# Changing a minibinder against a Xanthocytophaga protein

The starting design is an 88-residue minibinder with four helices, set against a carboxypeptidase regulatory-like domain-containing protein from Xanthocytophaga, possibly just one domain of it.

Target: MKKAALGLLILTLLSFAFTTPKQITTTALRVTVLDDAGNIQEGAKVTLYKTQEDFEKEQNPVSAAQTTSNKGFVIFRSLEPKIYYVAVSKGDLDNSGGSTQTQELKSGAVNKVNIIIE

Starting design: DNDMTQREVMEEVAKYAIRLQAALQAGDTAATDRVRKELLKFIDDVLYKNDDIDALILLNLQEYLEQGEDQDMIAYFQQEYAKFLASQ

Binder helices 1 and 4 lie along the target's hydrophobic N-terminal stretch, with helix 4 reaching target Pro21. Helix 3 crosses target Ile24, Ile75 and Arg77, while the end of helix 2 and the following loop sit near target Ser69 and Phe73.

All structures and outcomes here are computed, with effects judged by comparing predicted interfaces rather than by measurement. Each step changes the template, the best design so far. Changed residues are always the binder's.

1. Leucine 59 to glycine and glutamine 62 to threonine both fall in helix 3. Leu59 rests on target Ile75 and Arg77, and Gln62 hydrogen-bonds to that arginine. With only these differences, would predicted binding stay the same? No, it falls sharply, and the template stays. The binder can no longer be placed reliably. Glycine removes a hydrophobic side chain and tends to destabilize helices, though threonine may contribute too.

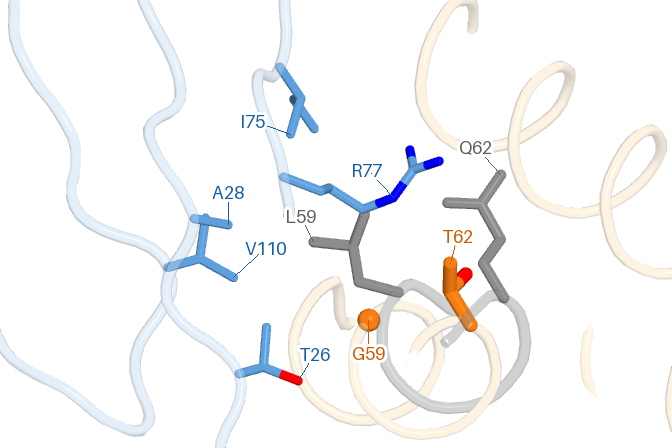
Leucine 59 to glycine and glutamine 62 to threonine near target Ile75 and Arg77, with old side chains gray, new ones orange and target residues blue. Throughout, dashed lines are the polar contacts of just the one model drawn; the text counts only contacts that most of the models share.

2. This step changes glutamine 21 to glutamate, lysine 49 to asparagine and methionine 73 to phenylalanine. Gln21 lies against target Phe16, Lys49 grazes target Lys71, and Met73 has no regular partner. What verdict describes the predicted effect? Negligible, so the template stays. Glu21 hydrogen-bonds to the backbone of target Ser15 and Phe16, while the other two remain peripheral. Losses elsewhere, including binder Glu63's salt bridge to target Arg77, may offset the gain.

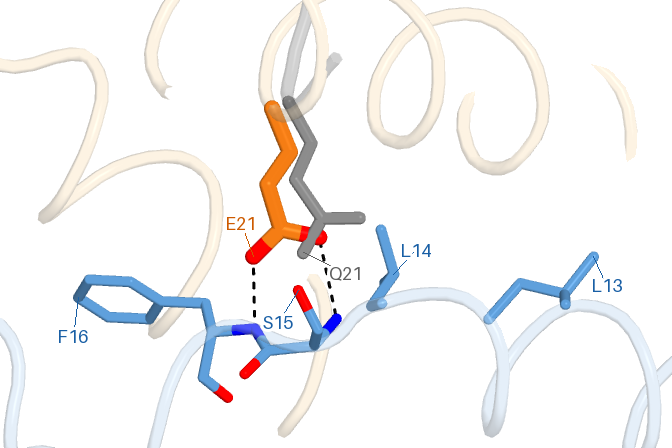
Glutamine 21 to glutamate beside target Leu14, Ser15 and Phe16.

3. Glutamate 66 to threonine replaces a salt bridge partner of target Arg77. Aspartate 72 to alanine replaces a helix 4 residue that touches target Pro21 and hydrogen-bonds to the backbone of target Lys22. What outcome is expected? Probably improved binding, and this becomes the template. Both new residues only brush the target, while binder Glu63 gains a hydrogen bond to target Thr26. The old polar contacts appear dispensable, and alanine may steady its helix.

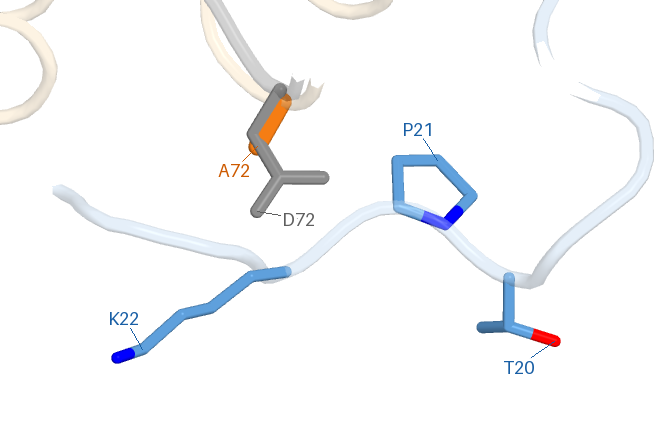
Aspartate 72 to alanine beside target Pro21 and Lys22.

4. Aspartate 3 to arginine and glutamate 69 to tyrosine alter loop residues that form salt bridges with target Lys71 and Lys22, respectively. Is the predicted binder stronger, weaker or unchanged? Weaker, and the template stays. Tyr69 keeps the packing on target Lys22 and Ile24, but both bridges disappear. Arg3 finds no partner, plausibly because the lysine repels it.

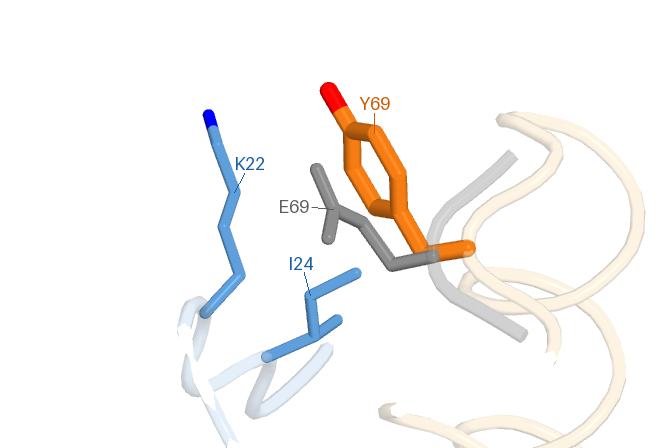
Glutamate 69 to tyrosine beside target Lys22 and Ile24.

5. Alanine 14 to leucine enlarges a helix 1 residue that skims target Ile10, and isoleucine 74 to leucine alters one with no lasting target contact. Is the target predicted to be held less tightly? Yes, and both changes are dropped. Leu14 reaches target Gly7 and Leu11, but binder Gln62 and Glu63 each lose a contact. Added bulk may disturb how the helices sit.

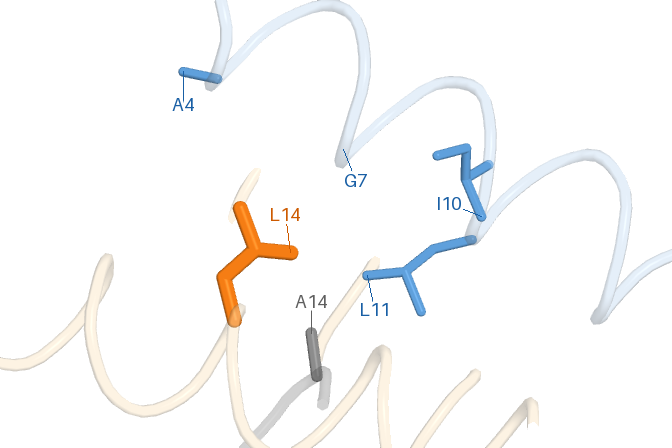
Alanine 14 to leucine near target Gly7, Ile10 and Leu11.

6. Glutamine 6 to methionine, aspartate 45 to glutamate and serine 87 to alanine involve no residue that consistently touches the target. Do they favor or disfavor predicted binding? They favor it, and all three enter the template. The new residues also stay off the interface, although binder Asp51 gains a salt bridge to target Lys71. Each generally suits a helix better than its predecessor, so the benefit may be indirect.

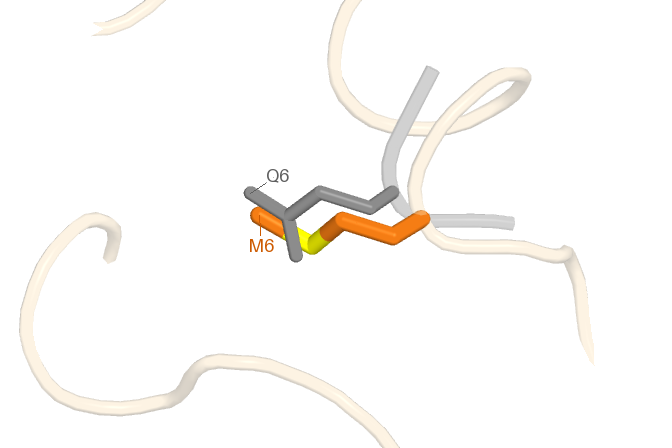
Glutamine 6 to methionine, with no target residue near enough to draw.

7. Isoleucine 43 to leucine lies off the interface, while asparagine 60 to lysine replaces a hydrogen bond partner of the target Thr26 backbone. With only these differences, would predicted binding stay the same? No, it rises, giving a new template. Lys60 lies against target Ile24, and binder Tyr48 gains a hydrogen bond to the target Thr67 backbone. Lysine's long hydrocarbon stem probably suits isoleucine, though Leu43, still without target contact, may help the fold.

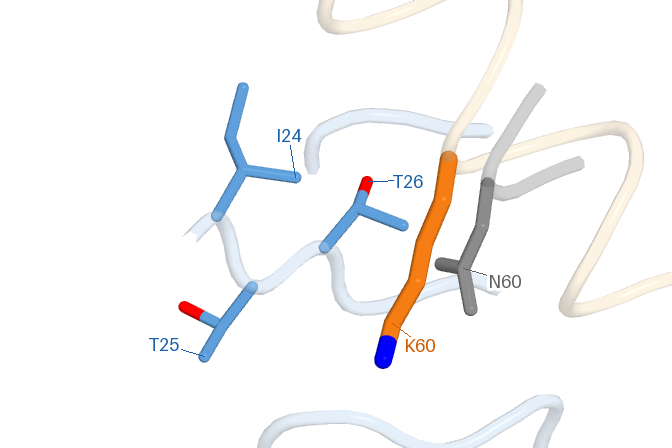
Asparagine 60 to lysine beside target Ile24 and Thr26.

8. Aspartate 44 to glycine, lysine 60 to phenylalanine and alanine 87 to serine come together. Only Lys60 has a regular partner, target Ile24. What verdict describes the predicted effect? Decline, and a steep one, so the template stays. Phe60 moves onto target Thr25 and Thr26. Leaving Ile24 may be costly, as may a glycine within helix 2.

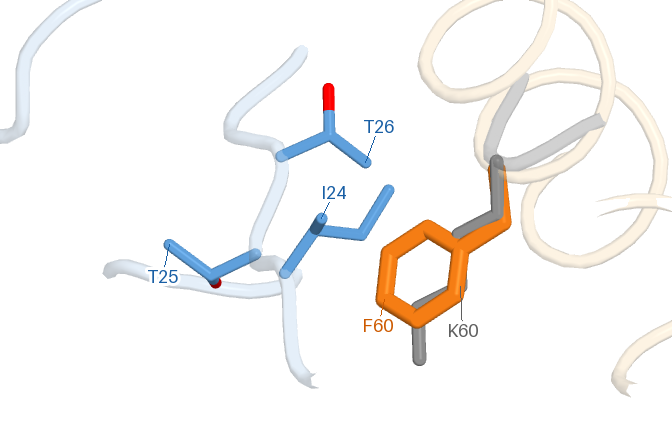
Lysine 60 to phenylalanine near target Ile24, Thr25 and Thr26.

9. Glutamate 69 to aspartate shortens the residue paired with target Lys22, and leucine 85 to methionine replaces one resting on target Gly7. What outcome is expected? Probably unchanged binding, and the template stays. Neither new residue keeps a steady contact, which suggests both interactions are expendable and points to Asp3 as the costlier loss in step 4.

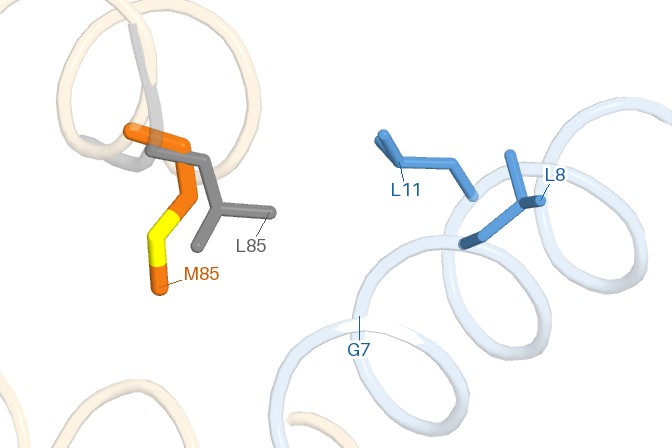
Leucine 85 to methionine near target Gly7, Leu8 and Leu11.

10. Lysine 60 to serine and alanine 75 to glutamate replace residues lying against target Ile24 and Pro21, respectively. Is the predicted binder stronger, weaker or unchanged? Much weaker, and both changes are dropped. Ser60 hydrogen-bonds to target Thr26 and Glu75 to target Thr19. These bonds seemingly cannot repay the lost Ile24 packing or the cost of a charge beside proline.

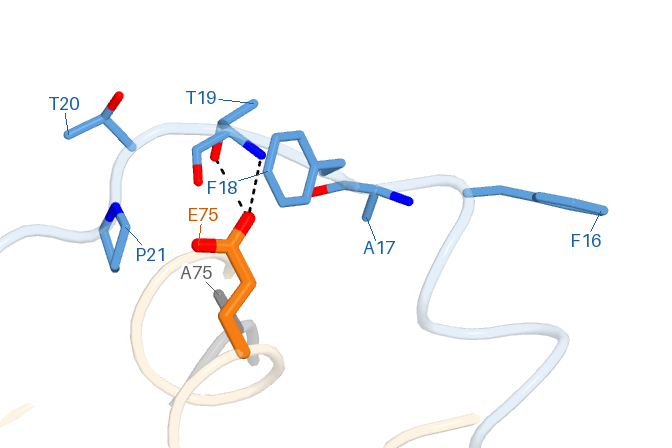
Alanine 75 to glutamate beside target Thr19 and Pro21.

11. This step changes tyrosine 64 to glutamine, glutamine 71 to arginine and alanine 72 to proline. Tyr64 covers target Lys22 and Ile24 and hydrogen-bonds to the Lys22 backbone, Gln71 has no partner, and Ala72 grazes target Pro21 and Lys22. Is the target predicted to be held less tightly? Yes, far less, so the template stays. Gln64 keeps only Ile24, Arg71 reaches target Thr19, and Pro72 makes glancing contacts. Losing the ring is a likely cause, and proline may also distort helix 4.

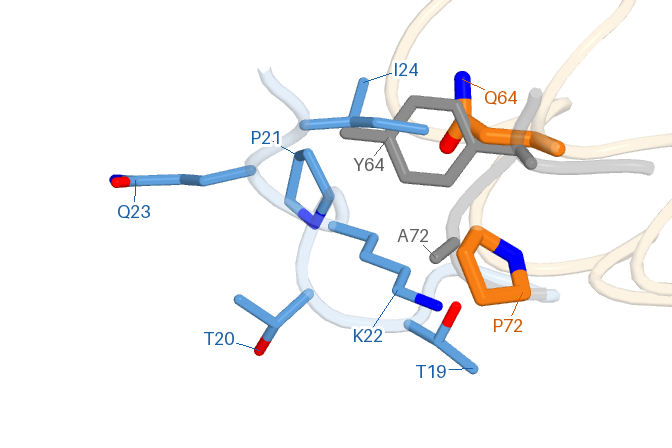
Tyrosine 64 to glutamine and alanine 72 to proline along target Thr19 to Ile24.

12. Leucine 47 to phenylalanine and alanine 75 to tyrosine introduce two rings. Leu47, in helix 2, lightly touches target Phe73 and Ile75, and Ala75 rests on target Pro21. Do they favor or disfavor predicted binding? They strongly disfavor it, and neither is kept. Phe47 presses on target Ile75 and Arg77, and Tyr75 stays on Pro21. The binder shifts and its Tyr48 leaves target Thr67 and Thr68, suggesting crowding.

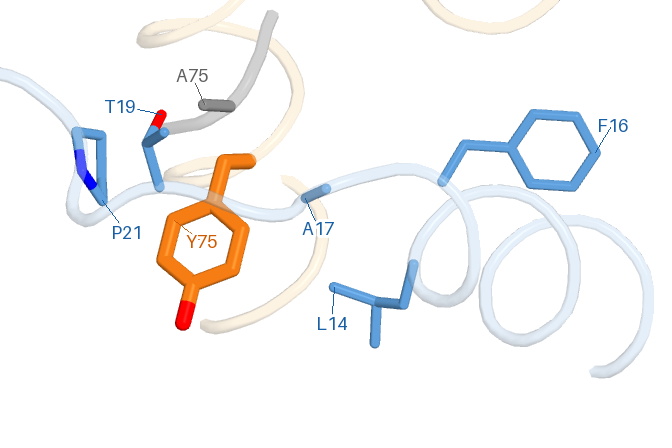
Alanine 75 to tyrosine near target Phe16, Thr19 and Pro21.

13. Leucine 47 to phenylalanine now accompanies glutamate 69 to aspartate. Leu47 skims target Phe73 and Ile75, and Glu69 pairs with target Lys22. With only these differences, would predicted binding stay the same? No, it drops greatly, and the template stays. Asp69 keeps the salt bridge this time, while Phe47 again meets target Ile75 and Arg77 and binder Tyr48 loses the same contacts. Since Asp69 was tolerated in step 9, the ring is the likelier cause.

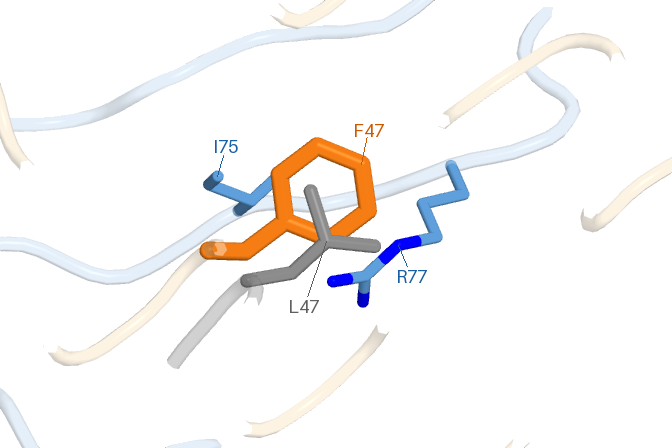
Leucine 47 to phenylalanine beside target Ile75 and Arg77.

14. Aspartate 51 to glutamate, glutamate 63 to tyrosine and glutamine 71 to arginine come together. Asp51 meets target Lys71 and Phe73, Glu63 meets target Ile24, Arg77 and Ser78, and Gln71 has no partner. What verdict describes the predicted effect? Decline, a large one, so the template stays. Tyr63 retains only Ile24, Glu51 hydrogen-bonds through its backbone to target Arg30, and Arg71 touches target Phe16. Losing two salt bridges while binder Tyr48 relocates probably explains much of it.

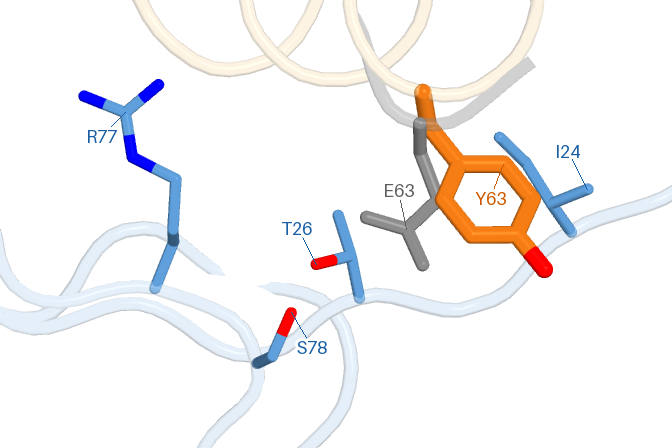
Glutamate 63 to tyrosine near target Ile24, Arg77 and Ser78.

15. Leucine 56 to valine and glutamine 79 to glycine shrink residues lying on target Val110 and Pro21, respectively. What outcome is expected? Probably much diminished binding, and neither change is kept. Val56 hardly reaches Val110, Gly79 loses contact, and binder Leu59 and Tyr76 lose packing too. Both replacements are poorer helix formers, which may compound the damage.

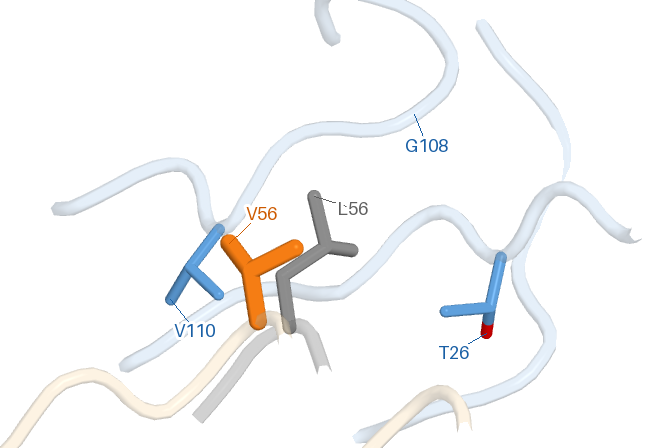
Leucine 56 to valine near target Gly108 and Val110.

16. Isoleucine 74 to valine alters a residue without a regular partner, and tyrosine 76 to lysine replaces a ring on target Pro21. Is the predicted binder stronger, weaker or unchanged? Weaker, so the template stays. Val74 brushes target Leu14 and Lys76 still touches Pro21, but binder Lys60 leaves target Ile24. A flat ring probably suits proline better, though changing Ile74 also accompanied the decline in step 5.

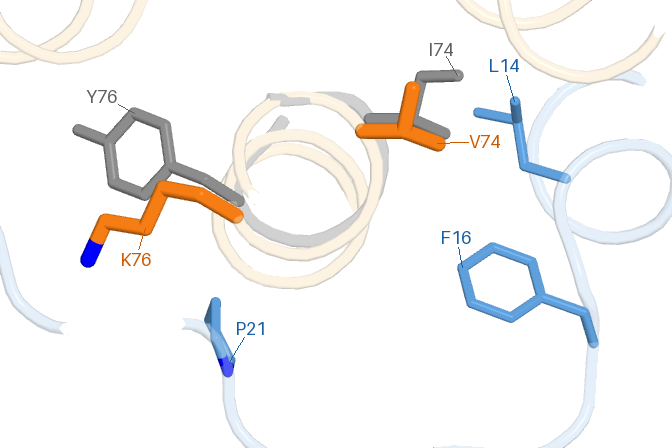
Tyrosine 76 to lysine and isoleucine 74 to valine near target Leu14, Phe16 and Pro21.

17. Aspartate 3 to histidine replaces a salt bridge partner of target Lys71, and tyrosine 48 to glutamate replaces a ring lying along target Thr67 to Ser69. Is the target predicted to be held less tightly? Yes, much less, and the template stays. His3 finds no partner, Glu48 keeps only a hydrogen bond from its backbone to Ser69, and binder Asp51 also loses Lys71. The missing ring and bridges probably both matter.

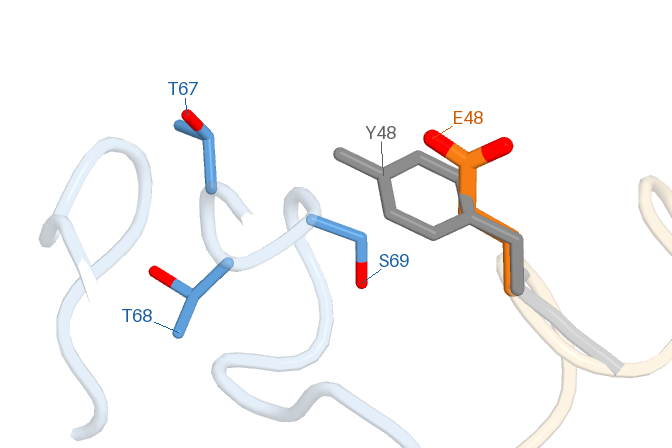
Tyrosine 48 to glutamate beside target Thr67, Thr68 and Ser69.

The best design is the template from step 7, carrying Met6, Leu43, Glu45, Lys60, Thr66, Ala72 and Ala87. It is predicted to bind far better than the start, with a confidently modelled interface.

Final design: DNDMTMREVMEEVAKYAIRLQAALQAGDTAATDRVRKELLKFLDEVLYKNDDIDALILLKLQEYLTQGEDQAMIAYFQQEYAKFLAAQ

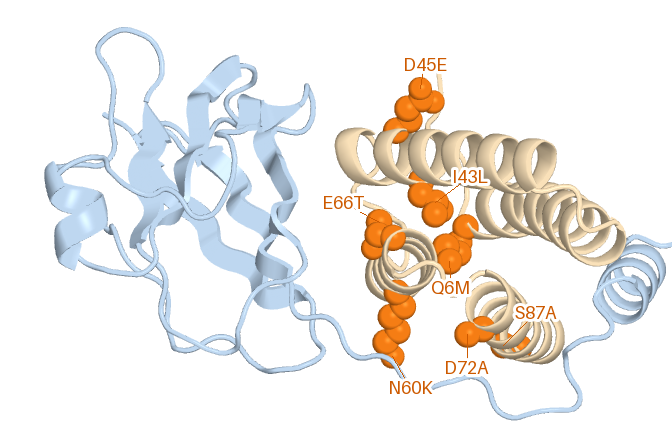
The final complex, with the target pale blue, the binder pale orange and side chains that differ from the start as orange spheres.

Because changes came in groups, the preferences at individual positions are inferred. The predictions favor leucines at binder positions 56 and 59 against target Val110 and Ile75, and lysine at 60 against target Ile24. They favor tyrosines at 48, 64 and 76, lying on target Thr68 and Ser69, Lys22 and Ile24, and Pro21, respectively. Acids suit positions 3 and 51 near target Lys71, and 63 near target Arg77, whereas the salt bridges from 66 and 69 seem optional. Alanine suits 72 and 75, and helix-forming residues appear useful away from the interface. The predictions disfavor a ring at 47, extra bulk at 14 or 75, glycine or proline in the helices, and trading hydrophobic packing for extra hydrogen bonds.